# Design review: a minibinder against leucine-responsive regulatory protein

The binder covered a surface of bacterial leucine-responsive regulatory protein where a helix lay beside a strand, presenting a mix of hydrophobic and charged side chains. All structures and outcomes here were computed predictions, untested by experiment.

Target sequence: MAMDALDRNLLADLAADGRISYAELGRKYGLTRVGIKARVEKLRDEGIIERFTVVINPEKIGKNVSAFFEIDVEPFSLDQLAEELSQEDVVENLYLMTGASTLHMHALLEDMGHLERFVLDRIYSKRGIIRVRTHVILRRYKSRRGGARL

Starting binder: QEEREAFLEEESRRQARRVRRLYLALRRLKPSSLLSIEVDKRKPEVRIFEPDSPTPALVVDLRDEADVDEKKEELYARAKEERRREEEEEERQ

A model of the two together, with the target as the first chain:
Amino acid sequence: MAMDALDRNLLADLAADGRISYAELGRKYGLTRVGIKARVEKLRDEGIIERFTVVINPEKIGKNVSAFFEIDVEPFSLDQLAEELSQEDVVENLYLMTGASTLHMHALLEDMGHLERFVLDRIYSKRGIIRVRTHVILRRYKSRRGGARL
Amino acid sequence: QEEREAFLEEESRRQARRVRRLYLALRRLKPSSLLSIEVDKRKPEVRIFEPDSPTPALVVDLRDEADVDEKKEELYARAKEERRREEEEEERQ
Repeated sequence: MAMDALDRNLLADLAADGRISYAELGRKYGLTRVGIKARVEKLRDEGIIERFTVVINPEKIGKNVSAFFEIDVEPFSLDQLAEELSQEDVVENLYLMTGASTLHMHALLEDMGHLERFVLDRIYSKRGIIRVRTHVILRRYKSRRGGARL
Repeated sequence: QEEREAFLEEESRRQARRVRRLYLALRRLKPSSLLSIEVDKRKPEVRIFEPDSPTPALVVDLRDEADVDEKKEELYARAKEERRREEEEEERQ
């Protein structure tokens, strides 16, 4: 998979502003709109660009509690539990980690009542769960929810 | 086999209700007062941690109704004290 300097520049510009037009990129780099479009489509087809999306401010949509979970699971249940948890709309990130806890999960909830229901109904209740440790995040100093940056 | 599974299911439901009651008490505290809560299904128990301490402030035995009630009341008392302190600070401003 070969990226040239222009491809890297396009990625940086799109990561900063996903709505920048191909015409504007063409003017910036001395290419036609069609030429830029072709490069971006190649980056998507090769999977270098995974998706275009938006970054939403959770507080503005009523998601006022952010929580981190450390979840110990029985080894035979790991894949099933990870798949089920990854389907929950409130789950922002889910990772299999080295160390003491098997799964590390971040979720965005409406309030503490929603957190309680999620923990009890969606985590604690599942077979294969050994232990759930919940940390409420007090303040976000930095969060990059849009994936990799160059 | 069936009787054993029915007993374990009922015990699990009792423990889940006890965890819920502890969560209801915890909801009276500000999130900044509780950094973490750990629910362990095997022991079973709940551990509640304060900021800056690796040692749990409360350990609740989920098999012991009296312990659950006692620790729940302890959380209510803490929430009441926190509210009093906050009201005093606001009046000073």

The binder's first helix initially rested against target M112, E116, V119 and L120, while its first strand paired with the backbone of target V132 and T134. The binder had 93 residues, so higher numbers always denote the target. Each design was made by mutating the best binder so far, called the reference, and compared with it.

## A16G/L62R

A16G/L62R was a far poorer predicted binder than the start. Binder A16 had grazed target L120 and Y124, and L62 had grazed Y124, but the mutant could not be placed reliably. Such light contacts hardly explained the loss; glycine may have destabilized the helix.

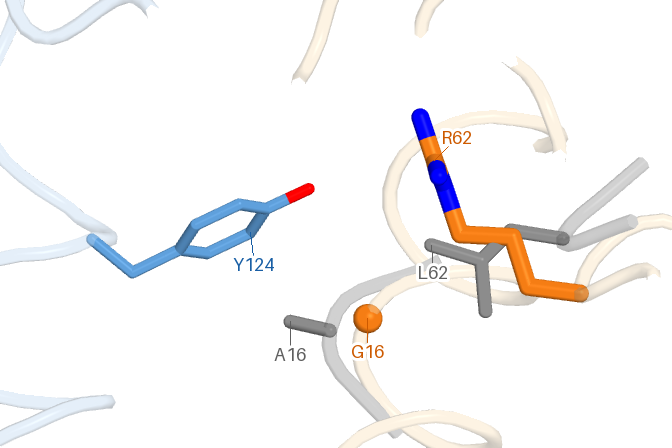
A16G/L62R near target Y124, with old side chains gray, new ones orange and target residues blue. Here and below, any dashes link polar atoms that lie close in one sampled model; the text goes by what most predictions agree on, which may be fewer bonds.

## Y23R/F49Y

By the model, Y23R/F49Y was much less likely to bind. Binder Y23 had rested on target E116 and V119, and F49 on R133; afterward, no dependable binding arrangement emerged. Arginine may have replaced the ring poorly beside hydrophobic V119.

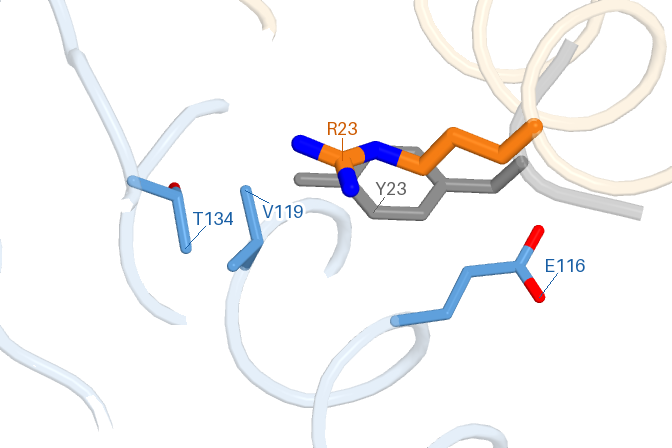
Y23R with target E116, V119 and T134.

## V19P/R20L/E38N

V19P/R20L/E38N was far inferior by the score. Binder V19 and R20 had covered target L120, R20 had formed a salt bridge with E116, and E38 had lain against R131 and R133. The mutant's position was uncertain. Proline, which interrupts helical hydrogen bonding, was a plausible cause.

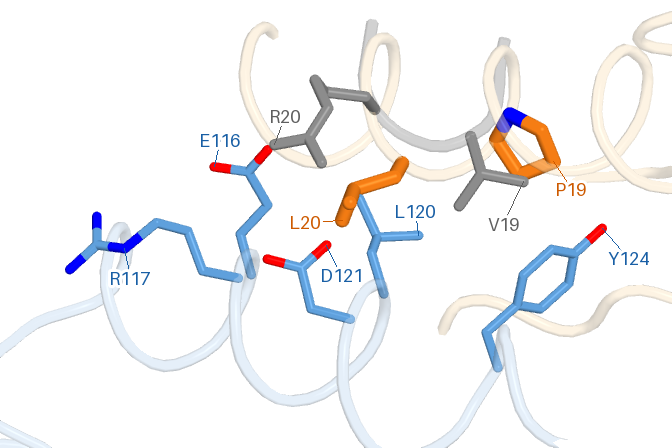
V19P and R20L overlaid on the reference pose, with target E116, R117, L120, D121 and Y124.

## L34E/R42K

L34E/R42K gave a poorer predicted binder. Binder E34 reached target L138, where leucine had made no steady contact. K42 kept the contact with I130 and added a salt bridge to target E74, while binder V19 gained Y124. These added contacts did not explain the decline.

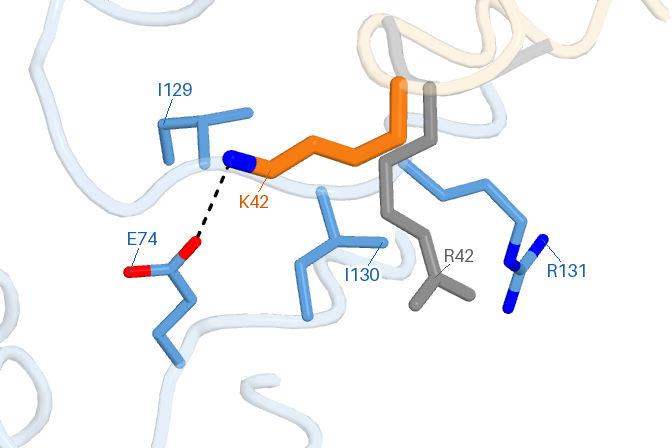
R42K among target E74, I129, I130 and R131.

## E5D/I37F

With E5D/I37F, the model made binding much less likely. Binder E5 had no lasting target contact, whereas I37 had shared a backbone hydrogen bond with target T134. No credible complex resulted, perhaps because the larger ring disturbed strand pairing.

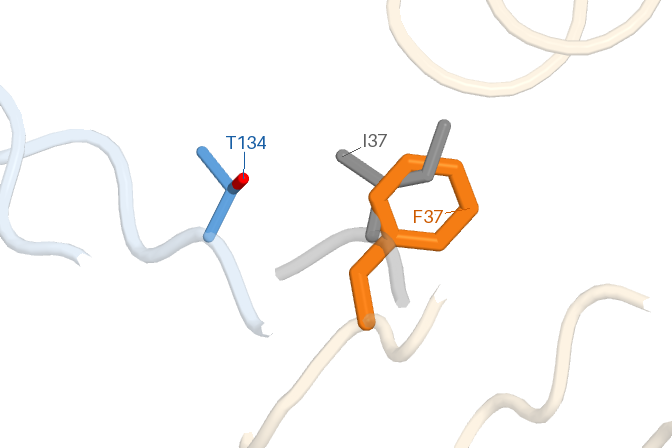
I37F beside target T134.

## Y23L/S36G/E38K

By the score, Y23L/S36G/E38K was greatly inferior. Binder Y23 had met target E116 and V119, while S36 and E38 together spanned R131, R133 and H135. The new contacts could not be determined. Ring loss, a more flexible strand and lysine facing arginines could each have contributed.

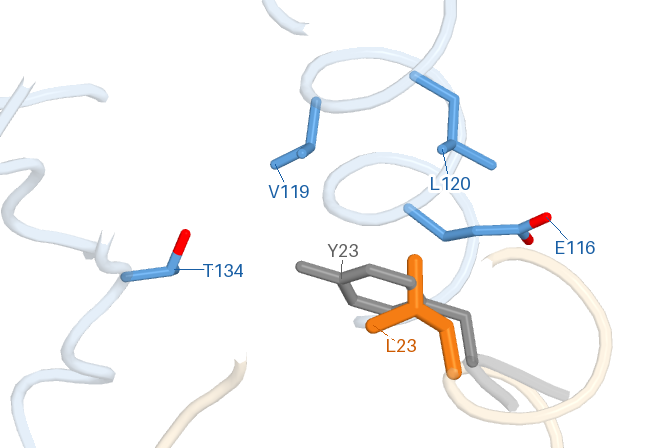
Y23L superimposed on the reference pose, with target E116, V119, L120 and T134.

## K41I/R42E

K41I/R42E produced a much poorer predicted binder. Binder K41 had hydrogen-bonded to the backbone of target Y124, K126 and I130 and lain against Y124 and I129; R42 had touched I130. The mutant lacked a reliable placement. Isoleucine has no side-chain hydrogen-bond donor, which may have loosened this loop's hold.

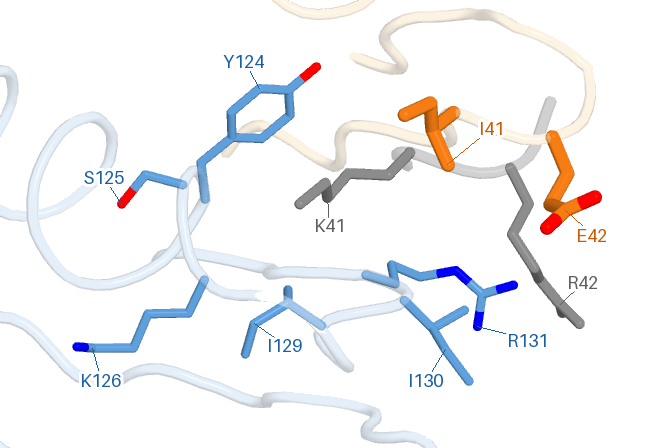
K41I/R42E laid over the reference pose, with target Y124, S125, K126, I129, I130 and R131.

## E38I/R42S

E38I/R42S was about as likely to bind as the reference, by the model. Binder I38 lay against target R131 and R133 as glutamate had, while S42 only brushed I130 and R131. Binder F49 lost R133, and R47 approached the like-charged R131. Apparently neither E38 nor R42 was indispensable.

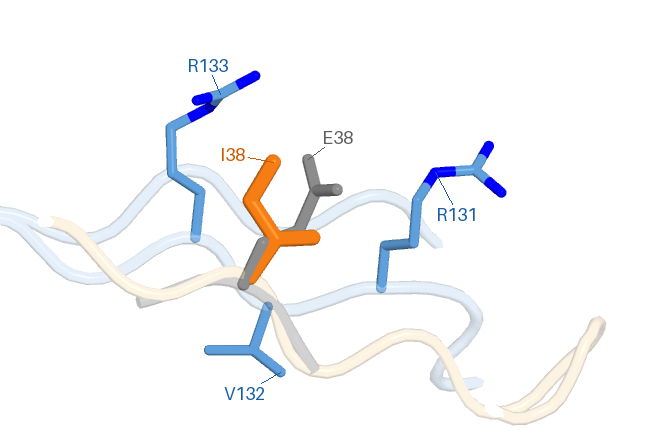
E38I against target R131, V132 and R133.

## V19W/I37Y

The V19W/I37Y design was far inferior by the score. Binder V19 had touched target L120 and I37 had paired with T134, but the mutant's docking was unresolved. As with I37F, aromatic bulk may have crowded the interface, although neither ring at position 37 was tried alone.

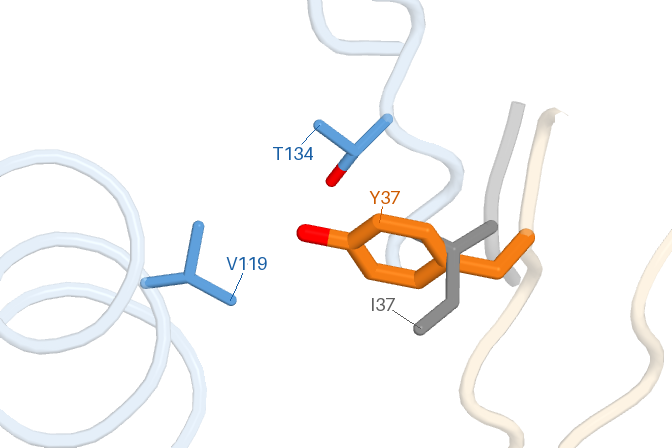
I37Y near target V119 and T134.

## A16F/V39L

A16F/V39L was a better predicted binder and replaced the start as the reference. Binder F16 settled against target L120 and Y124, which alanine had only grazed. L39 preserved valine's contact with Y124 and backbone bond to V132. Binder V19 also gained Y124, and Y23 gained L120. Together, the mutations probably filled this hydrophobic patch more completely.

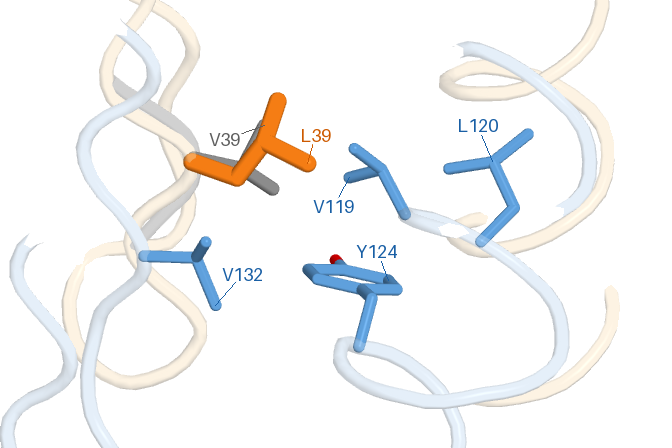
V39L with target V119, L120, Y124 and V132.

## P31L/E38R

P31L/E38R left the design far less likely to bind, by the model. In the new reference, binder P31 had touched target M112, and E38 had formed salt bridges with R131 and R133. The mutant had no trustworthy pose. Since isoleucine had been tolerated at 38, charge repulsion or a reshaped loop seemed likelier causes than loss of the acid alone.

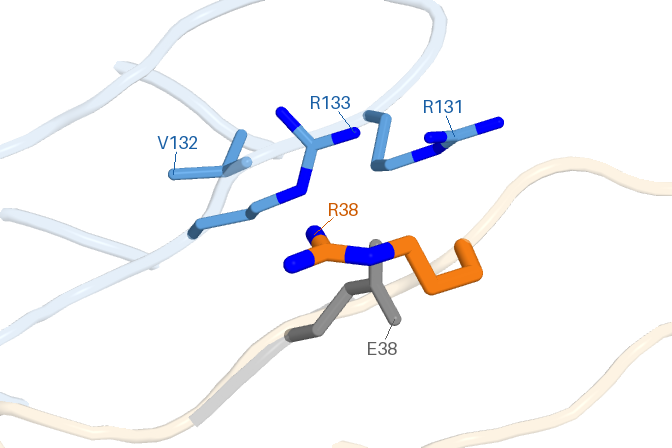
E38R overlaid on the reference pose, with target R131, V132 and R133.

## L24R/L34A

L24R/L34A was superior by the score, and both mutations were carried forward. Binder L24 had scarcely reached target E116; arginine lay against it and formed a salt bridge, while R20 lost its own. A34 rested on L138, replacing leucine's glancing contacts with M112, V136 and L138, and binder D40 lost contact with R131. Better charge pairing, a closer loop fit or both may have helped.

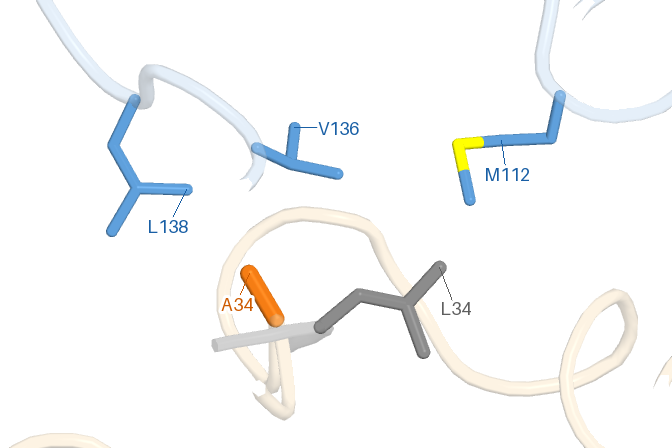
L34A beside target M112, V136 and L138.

## Y23F/L26A/R27L

By the model, Y23F/L26A/R27L was more likely to bind, and it became the reference. Binder F23 retained target E116, V119 and L120 and added T134. R27 had touched M112 and G113 and bridged to E116, whereas L27 lay against L115 and E116. Position 26 made no steady contact either way.

Binder R20 regained its bridge to E116, P31 met V136, and S36 switched its hydrogen bond from H135 to R133. Less polar side chains at 23 and 27 may have better suited the seam between the target's helix and strand.

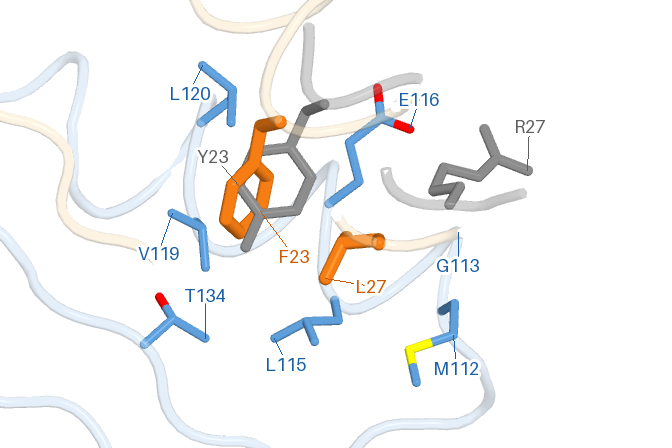
Y23F and R27L with target M112, G113, L115, E116, V119, L120 and T134.

## S12R/S32E

S12R/S32E was a comparable predicted binder and was not kept. Binder S12 had lacked a steady contact, while arginine came near the like-charged target R127. E32 leaned on L138, which serine had only skimmed. The effects may have been small or may have cancelled.

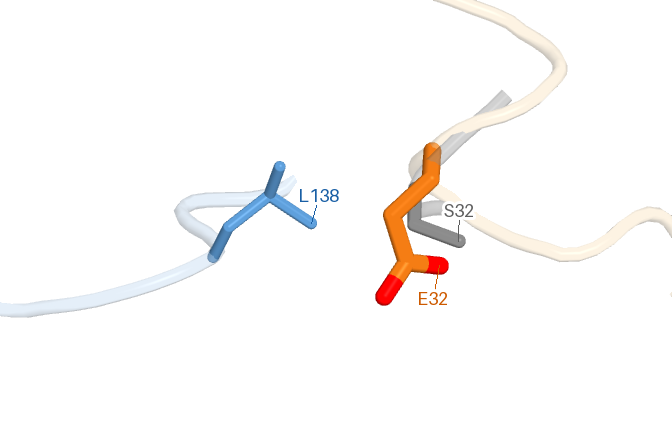
S32E next to target L138.

## I37N/R42L

For I37N/R42L, modelled binding was much less likely. Binder I37 had paired with target T134 and R42 had touched I130; the mutant could not be positioned with confidence. Because serine had been tolerated at 42, suspicion fell on N37, which is polar and less suited to strands than isoleucine.

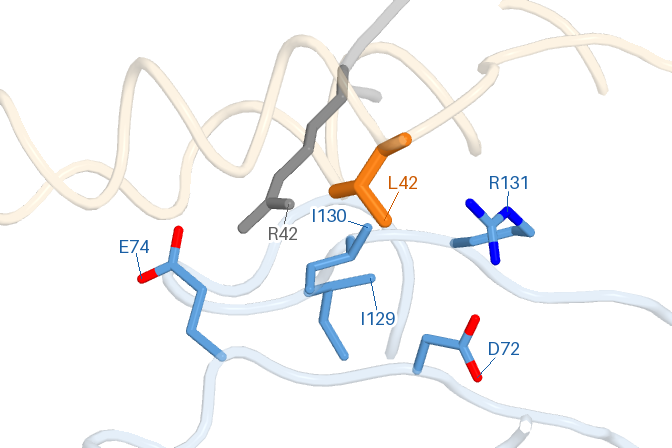
R42L superimposed on the reference pose, with target D72, E74, I129, I130 and R131.

## R20E/S36P

R20E/S36P was roughly level by the score, so the reference stood. Binder position 20 kept target L120 but exchanged salt bridges with E116 and D121 for one with R117, its acid now near E116. P36 still touched R133 and H135, without serine's hydrogen bond.

Elsewhere, binder L27 shifted from L115 to M112, S32 gained L138, and R24 neared the like-charged R117, while V19 lost L120 and F23 lost T134. The target helix's mixed charges may have allowed either sign at position 20.

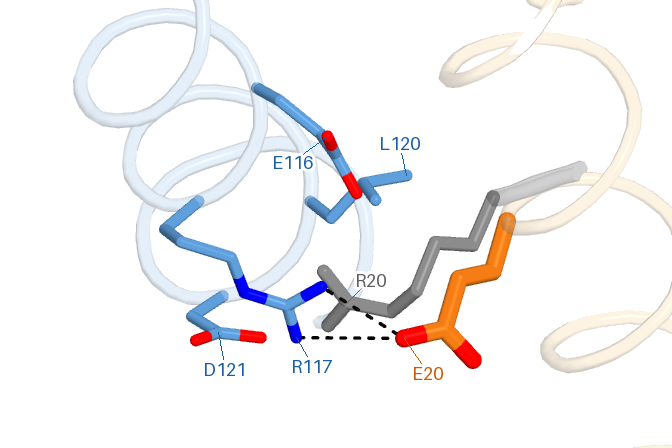
R20E among target E116, R117, L120 and D121.

## The final design and the target's preferences

The best design combined A16F/Y23F/L24R/L26A/R27L/L34A/V39L. It was a far better predicted binder than the start, with a confidently modelled interface.

Final binder: QEEREAFLEEESRRQFRRVRRLFRAALRLKPSSALSIELDKRKPEVRIFEPDSPTPALVVDLRDEADVDEKKEELYARAKEERRREEEEEERQ

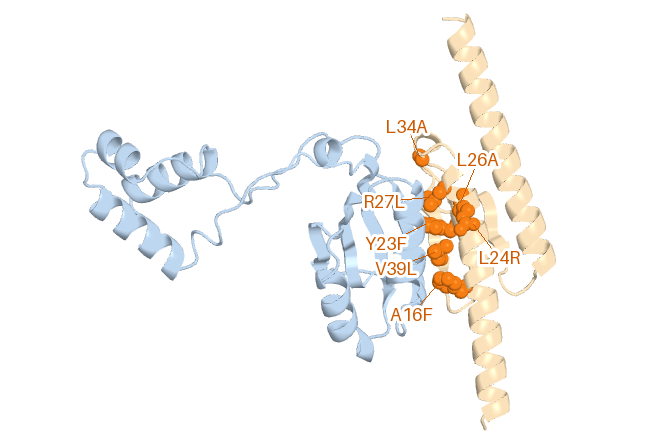
The final complex, with the target pale blue, the binder pale orange and side chains differing from the start as orange spheres.

Mutations always came in groups, so preferences at single positions remained inferences. The predictions favored a hydrophobic binder face: F16 and V19 over target L120 and Y124, F23 against V119 and L120, L27 on L115, and L39 on Y124 and V132. Polar contacts bordered it, with binder R24 bridging to E116 and Q15 hydrogen-bonding to Y124.

Along the target strand, the favored designs kept backbone pairing through binder positions 37 and 39, both aliphatic, and retained K41 against the backbone of target Y124 and K126. Binder positions 20 and 36 allowed some variation, and 38 accepted an acid or isoleucine.

The predictions disfavored designs with glycine at binder position 16, proline or tryptophan at 19, no ring at 23, an aromatic residue or asparagine at 37, isoleucine at 41, or a positive charge at 38 facing target R131 and R133.